A methionine sits in a helix on the surface of adenylyl-sulfate kinase from Sphingobacteriaceae, with charged side chains on one side of it and a mostly greasy stretch on the other. That surface is the target for a 64-residue minibinder made of two helices joined by a loop. Every structure here is computed, and every shift in binding is a prediction that no measurement has confirmed.

The target: MTGTQQQVNIGGTSVLGQNGMVVWLMGLSGAGKSTIARLLKQKLAEEGIFAISLDGDVMREGINKNLGFSDADRLENVRRVAEVANMLANNNVVAICSLITPLHEHQQMARETVNAPYFEVFVDCPIAVCEERDVKGLYQKARKNEIKGFTGISAPFKSPQHANLILHTAAEEPAESVALLYREIIQLIKP

The starting binder: MSKKEKIKKLYEKIDKQLKKILKIFEENPKPTKESYKKIREEARKEMEELMRLIDELARLRREQ

Structure prediction before any mutation:
């Protein structure tokens, strides 16, 4: 990628002074994806790096509220986020995506849609710990059958087979997880 | 307007523009190959404006 090495783009000036990439956080609800995304974005900002966070929970409640919880609806949601993340990355923005991404088909869709540097992170937290945290009361609602197809309760989650990094968030403090992730990606972002 | 106020307004504009781009994809949930090209081109045009706002924000932050 000839335009990624501290060069000003022809026809305009790249003001960001950074390379773009996609960081894709996948894992169960309550595993820590949103917390890690927020802290990573903050750490990058402290280093002068601009990032945008695309959070699947926010998108489900707003833009994607018309999608059901079928495997096909989850696949379409992944595709939409990956398309926007790809566009951001190709414009020198770091896109941080936080989506459950439960099946290998979903994980493949994300990976294949992005044609920029792509760093896949499995946020690995046992369901018992996620359920104990239950920050938004979603697990309680799922156990009461108030939410259909809830990943980890009535729908499966398949551990990623191609993750570049596995974060063990039941045992790690959030800052520790972010430090590991930051260390892995910073060389791809700085020209 | 103060520099801090300019930055806050730019973040608001960036957020609004990002949501506009995401909505383009939301409103076309099952695109054909042909309609997908049009959807991506529409999104690309809106991405140009998003990048203009992001570049402006970056310039303001560097002036500090």
């Amino acid at each position: 990628m000839t335009g990624t090495q501290q060069q000003v783009n022809i026809g305009g000036t790249s003001v960001l002074g950074q390379n773009g990439m996609v960081v894709w956080l996948m894992g169960l609800s309550g595993a820590g994806k949103s917390t890690i995304a927020r802290l990573l974005k903050q750490k990058l900002a402290e280093e002068g790096i601009f990032a945008i966070s695309l959070d699947g929970d926010v998108m489900r409640e707003g833009i994607n509220k018309n999608l059901g919880f079928s495997d096909a609806d989850r696949l379409e949601n992944v595709r939409r986020v990956a398309e926007v993340a790809n566009m951001l990355a190709n414009n020198n923005v770091v896109a941080i995506c936080s989506l459950i991404t439960p099946l290998h088909e979903h994980q493949q869709m994300a990976r294949e849609t992005v044609n920029a540097p792509y760093f896949e992170v499995f946020v690995d937290c046992p369901i018992a710990v996620c359920e104990e945290r239950d920050v938004k009361g979603l697990y309680q609602k799922a156990r009461k059958n108030e939410i259909k197809g809830f990943t980890g309760i009535s729908a499966p989650f398949k551990s990623p087979q191609h993750a570049n990094l596995i974060l063990h968030t039941a045992a790690e403090e959030p800052a520790e997880s972010v430090a590991l992730l930051y260390r892995e990606i910073i060389q791809l972002i700085k020209p | 307007m103060s520099k801090k106020e300019k930055i806050k307004k730019l973040y608001e504009k960036i957020d609004k523009q990002l949501k506009k781009i995401l909505k383009i994809f939301e409103e076309n949930p099952k695109p054909t190959k042909e309609s997908y090209k049009k959807i991506r081109e529409e999104a690309r045009k809106e991405m140009e404006e998003l990048m203009r706002l992001i570049d402006e924000l970056a310039r303001l932050r560097r002036e500090q």

Each mutant is built on the best design so far, the baseline, and compared with it. Mutations always refer to the binder.

The first mutant is M47Y. Met47, in the binder's second helix, rests against the target's Met87 and Leu88. The predicted effect on binding is strongly unfavorable, and no reliable bound structure emerges. A rigid ring with a hydroxyl probably cannot fit where the flexible methionine lies.

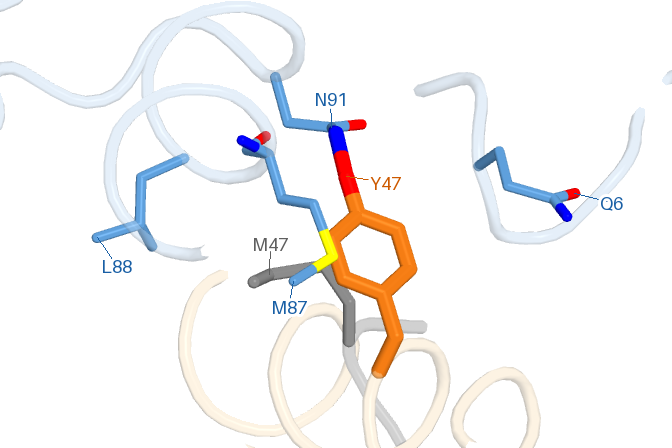
M47Y beside target Met87, Leu88 and Asn91, with the old side chain gray, the new one orange and target residues blue. The close-ups each come from a single predicted structure, whose polar contacts are dashed; the text follows the consensus of the predictions, so the two can differ.

Next come I21V, P31I, A58I and R62M. In the first helix, Ile21 meets target Val84. Pro31, in the loop, grazes target Arg79. In the second helix, Ala58 grazes target Val15 and Leu16, and Arg62 hydrogen-bonds to the Val15 backbone. The model expects binding to fall sharply, and cannot place the binder with confidence. Methionine cannot supply arginine's hydrogen bond, but any of the four mutations could be responsible.

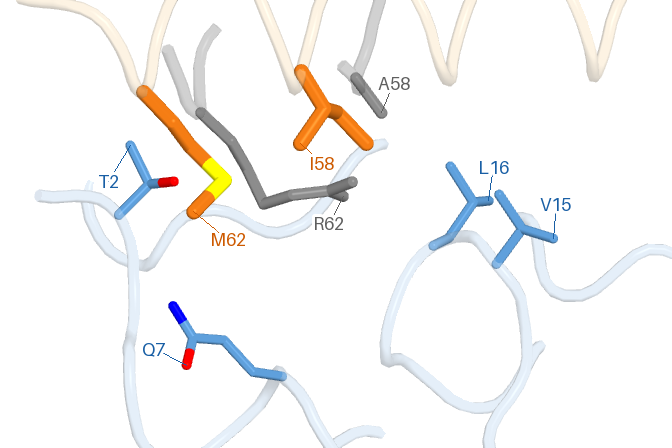
A58I and R62M near target Val15 and Leu16.

The binder then takes F25L, A43E, I54V and R62K. Phe25, in the first helix, spans target Arg80, Glu83, Val84 and Met87. In the second helix, Ala43 touches Met87, Ile54 touches Leu16 and Phe50, and Arg62 has its backbone bond. The outcome is a steep predicted decline, with no trustworthy complex. Shrinking two hydrophobic contacts while putting a charge against Met87 could be costly in several ways.

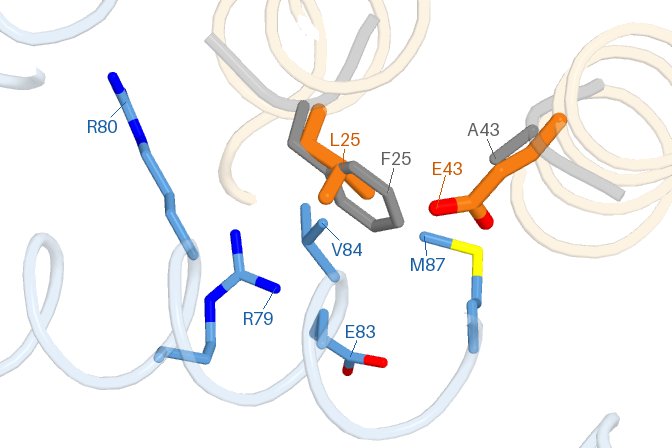
F25L and A43E with target Arg80, Glu83, Val84 and Met87.

F25I, E26K, I54N and R62E revisit three of those positions and add Glu26, which brushes target Arg80. Predicted binding is far below the baseline, and the binder's placement is uncertain. Lysine may repel Arg80, and asparagine is a poor partner for Leu16 and Phe50, though these effects cannot be separated.

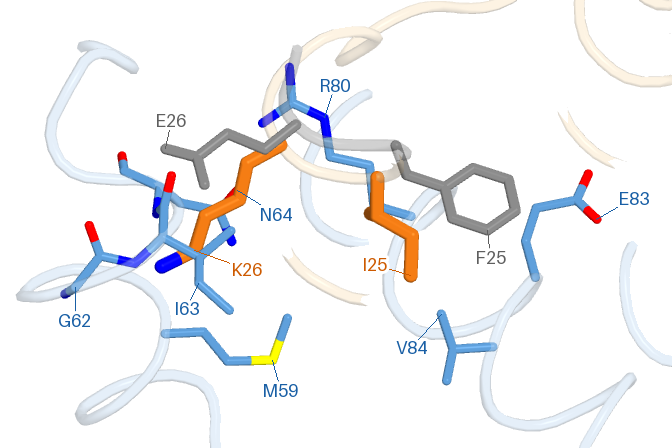
F25I and E26K laid onto the baseline's pose, near target Arg80, Glu83 and Val84.

T32S removes a methyl group from a loop residue with no steady hold on the target. The predicted effect is favorable, and this mutant becomes the baseline. Ser32 makes no steady contact either, so the contacts do not explain the gain. The loop may simply settle differently.

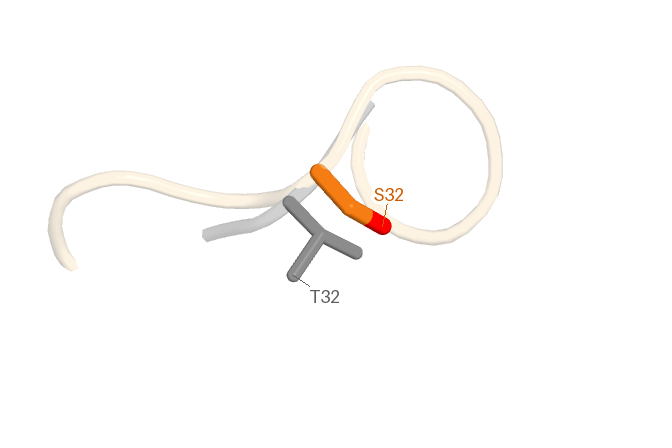
T32S, with no target residue close enough to draw.

Now consider E26D, K30A, Y36S and R61Y. Glu26 lies against target Arg80, and Lys30 in the loop skims Glu76 and Arg79. Tyr36, early in the second helix, both packs against and hydrogen-bonds to target Arg79 and Glu83. Arg61 has no steady partner. The model expects binding to hold about level, so the baseline stays.

Asp26 forms a salt bridge with Arg80 and binder Leu18 picks up target Ile52, while the other three new residues make no lasting contact. Either the gains offset the loss of the tyrosine, or it contributes less than its bonds suggest.

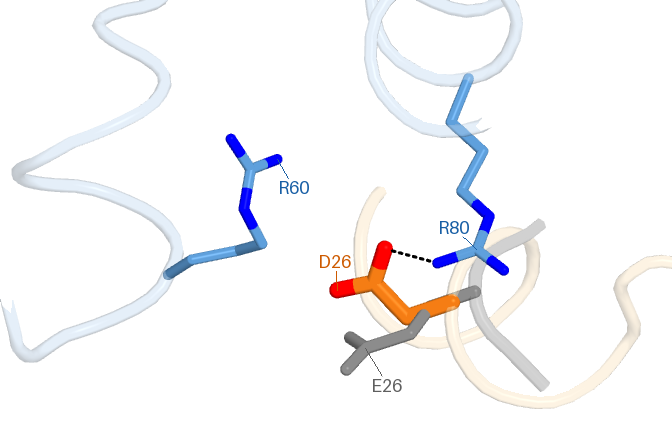
E26D beside target Arg60 and Arg80.

M47R and D55Y alter two residues of the second helix: Met47, on target Met87 and Leu88, and Asp55, on target Val15. Predicted binding declines severely, and no convincing pose is found. Pushing a charge into the greasy spot at position 47 is a likely cause, although the bulk of Tyr55 may contribute.

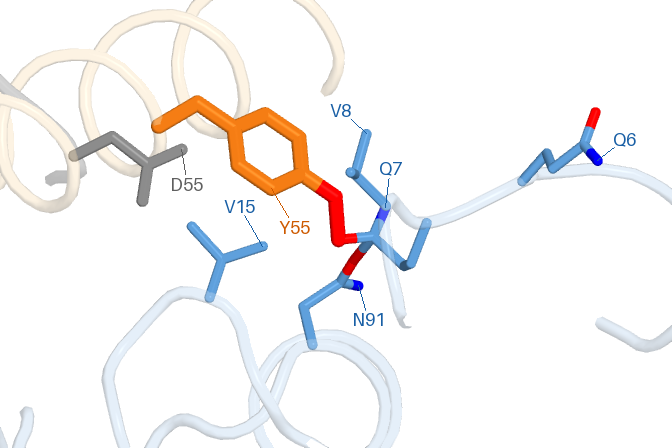
D55Y near target Gln6, Val8 and Val15.

The next mutant combines I21V, Y36D, M51L and I54W. Here Ile21 only grazes target Val84, Tyr36 bonds to Arg79 and Glu83, Met51 lies on Asn91 and Val93, and Ile54 sits on Leu16 and Phe50. It falls far behind the baseline in predicted binding, with no dependable bound structure. Tryptophan may be too large for its site, and aspartate may repel Glu83, but neither is tested alone.

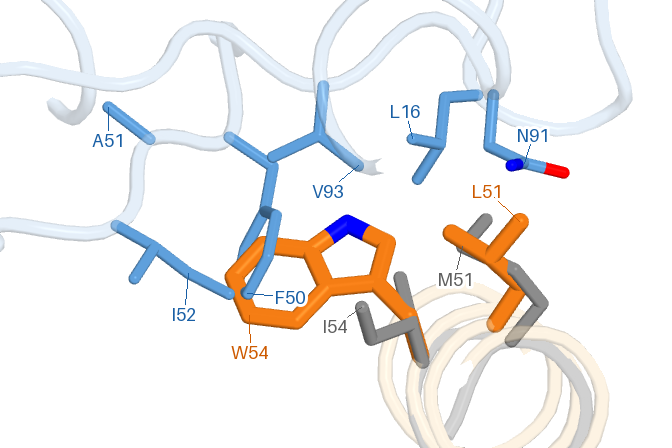
I54W and M51L laid onto the baseline's pose, near target Leu16, Phe50, Asn91 and Val93.

K19I and K20R change first-helix residues with no steady target contact, while R40L, in the second helix, replaces the salt-bridge partner of target Glu83. The predicted effect is roughly nil, and the baseline is kept. Positions 19 and 20 remain unengaged, Leu40 only brushes Glu83 and Met87, and binder Tyr36 stops packing against Glu83. The bridge seems dispensable here, perhaps because water competes for charged groups at a surface.

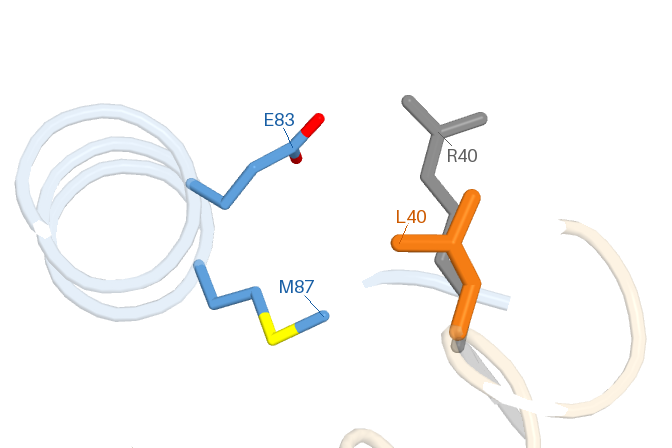
R40L beside target Glu83 and Met87.

F25S and R62Q replace the ring that spans four target residues and the arginine that bonds to the backbone of target Val15. The model expects binding to drop a long way and offers no confident complex. Serine leaves most of the ring's space empty, and glutamine has less reach than arginine, so the binder may loosen at both ends.

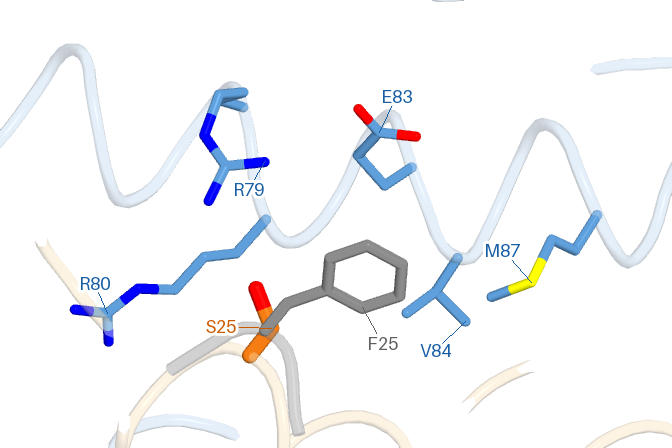
F25S with target Arg80, Glu83, Val84 and Met87.

In K19Y with I54P, Lys19 has no steady partner and Ile54 rests on target Leu16 and Phe50. The outcome is a predicted decline. Tyr19 stays unengaged, Pro54 keeps both contacts, and binder Ile14 gains one with Phe50, but Arg62 loses its backbone bond. Proline disrupts helices, so it may shift the end that carries Arg62.

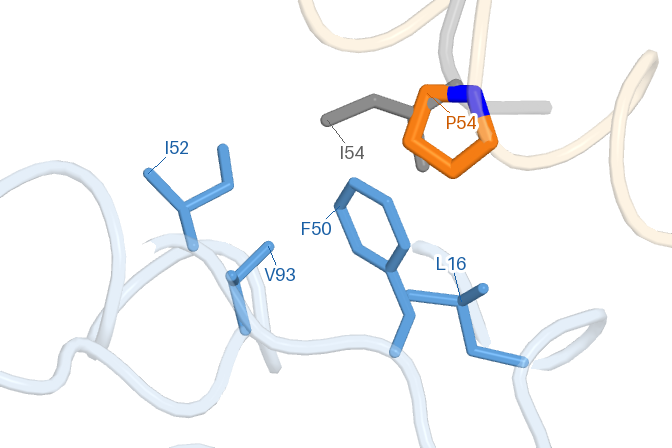
I54P among target Leu16, Phe50, Ile52 and Val93.

S35K and D55Q both lie in the second helix, where Ser35 has no steady contact and Asp55 touches target Val15. Predicted binding improves on the baseline, and both mutations are carried forward. Lys35 finds no partner, Gln55 stays on Val15, and binder Tyr36 packs less against Glu83. A neutral side chain may suit valine better than a charged one, and both new residues favor helix more than the old ones, but the credit cannot be divided.

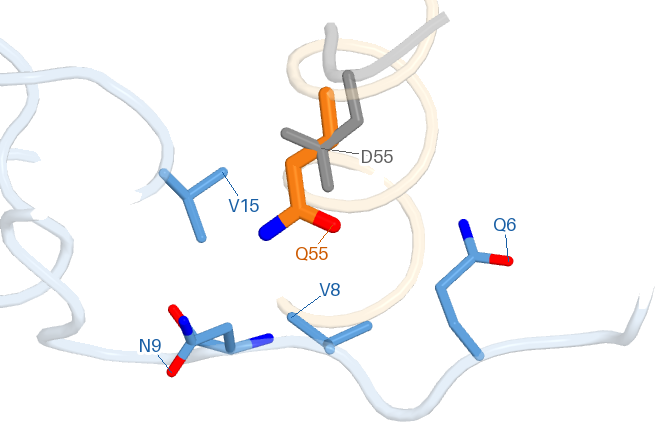
D55Q near target Gln6, Val8, Asn9 and Val15.

Y11Q, K30L and R52L are spread over the first helix, the loop and the second helix. Tyr11 grazes target Phe50, Lys30 grazes Glu76, and Arg52 has no steady partner. The predicted effect is favorable, making this the new baseline. None of the replacements holds a steady contact, so the interface offers no clear explanation.

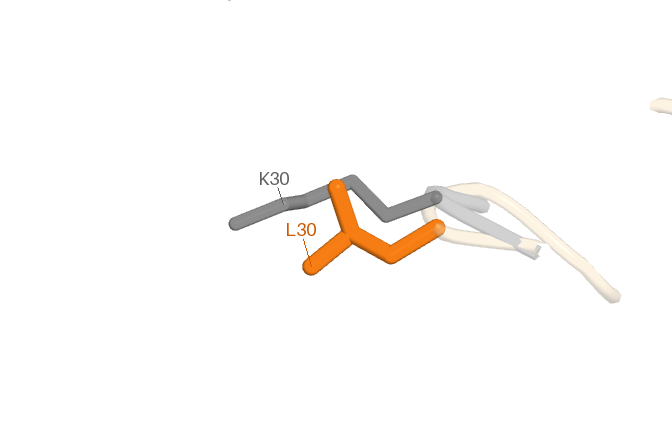
K30L, with no target residue close enough to draw.

Then come L22K and A58I. Leu22, in the first helix, nestles against target Met59 and Val84, while Ala58 lightly touches Leu16. The model expects binding to fall heavily.

Lys22 hydrogen-bonds to Asn77 and the Met59 backbone and leans on Met59 and Arg80, but leaves Val84. Ile58 meets Leu16 and Phe50, while binder Ile54 loses Leu16 and Tyr36 stops packing against Arg79. The new bonds may not repay the cost of tucking a positive charge beside Arg80, and Ile58 may crowd out its neighbor.

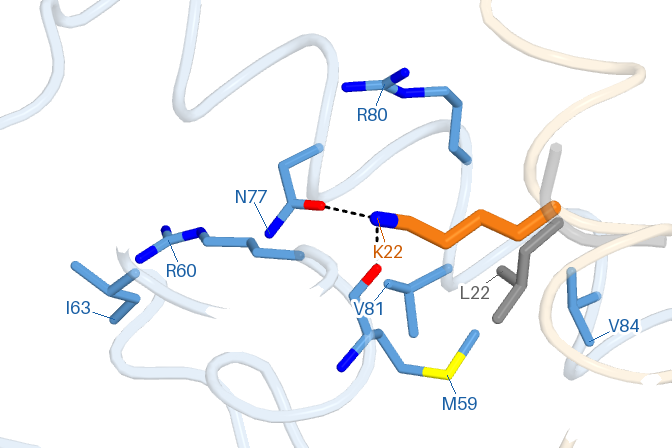
L22K among target Met59, Asn77, Arg80 and Val84.

The binder next receives F25N, E26P and R40L, replacing the broad ring contact, the glutamate on target Arg80 and the bridge to Glu83. The result is a large predicted decline, with no credible pose. R40L was tolerated in an earlier mutant, so suspicion falls on the lost ring and on a proline in the first helix.

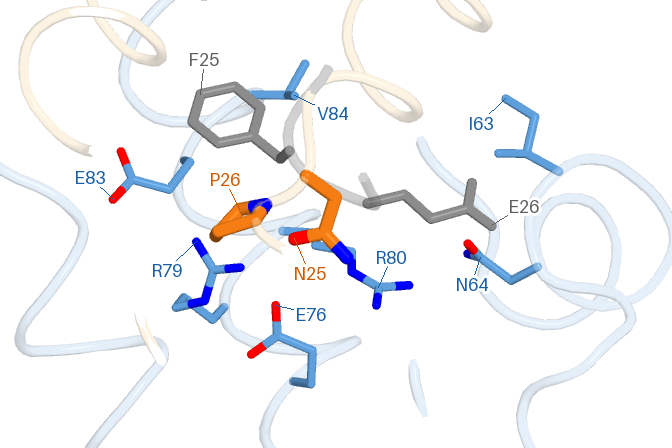
F25N and E26P laid onto the baseline's pose, near target Arg80, Glu83 and Val84.

K9R, K19A, Y36K and E42M change two residues in each helix. Only Tyr36 has steady contacts, including its hydrogen bonds to target Arg79 and Glu83. Predicted binding moves ahead of the baseline, and all four mutations are kept.

None of the new side chains holds onto the target, but two loop prolines now do: Pro29 on Glu76 and Pro31 on Arg79. Removing the ring may let the loop come closer, although Y36S did not produce these contacts, so the new lysine or the other mutations may matter too.

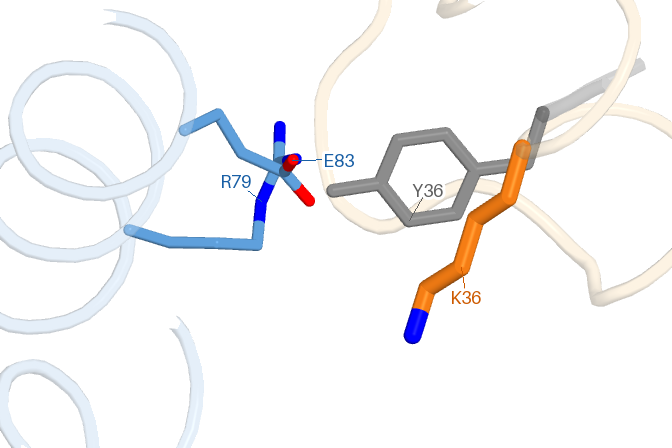
Y36K near target Arg79 and Glu83.

That mutant is the best design overall, with a confidently modelled interface and far better predicted binding than the start. It carries K9R, Y11Q, K19A, K30L, T32S, S35K, Y36K, E42M, R52L and D55Q.

The final binder: MSKKEKIKRLQEKIDKQLAKILKIFEENPLPSKEKKKKIREMARKEMEELMLLIQELARLRREQ

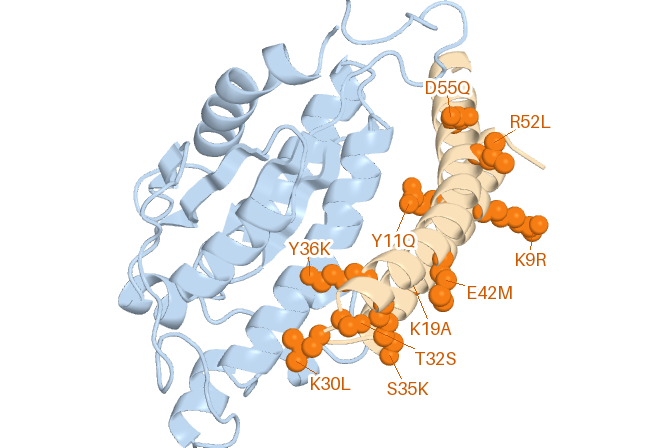
The final complex, with the target pale blue, the binder pale orange and side chains that differ from the start as orange spheres.

For this target, the predictions favor a continuous hydrophobic strip. The binder's Phe25 ring covers target Arg80, Glu83, Val84 and Met87, while flexible Met47 and small Ala43 also meet Met87. Leu18, Ile21 and Leu22 cover target Leu54, Val84 and Met59. Further along, Met51 lies on Asn91 and Val93, with Ile54 and Leu57 on Phe50. Every mutant that alters position 22, 25, 47 or 54 is predicted to bind worse, though only M47Y is tested alone.

At one edge, the predictions favor neutral Gln55 against target Val15 and a long hydrogen-bond donor, Arg62, reaching the target backbone, at Leu16 in the final design. At the other, loop prolines lie against Glu76 and Arg79, and neither Tyr36's hydrogen bonds nor Arg40's salt bridge appears essential. The changes to avoid are a charge or a bulky ring at 47, lysine at 22, a smaller residue at 25, prolines within the helices and, probably, extra bulk at 58. The predicted gains all come from mutants that leave the hydrophobic strip intact and adjust the residues around it.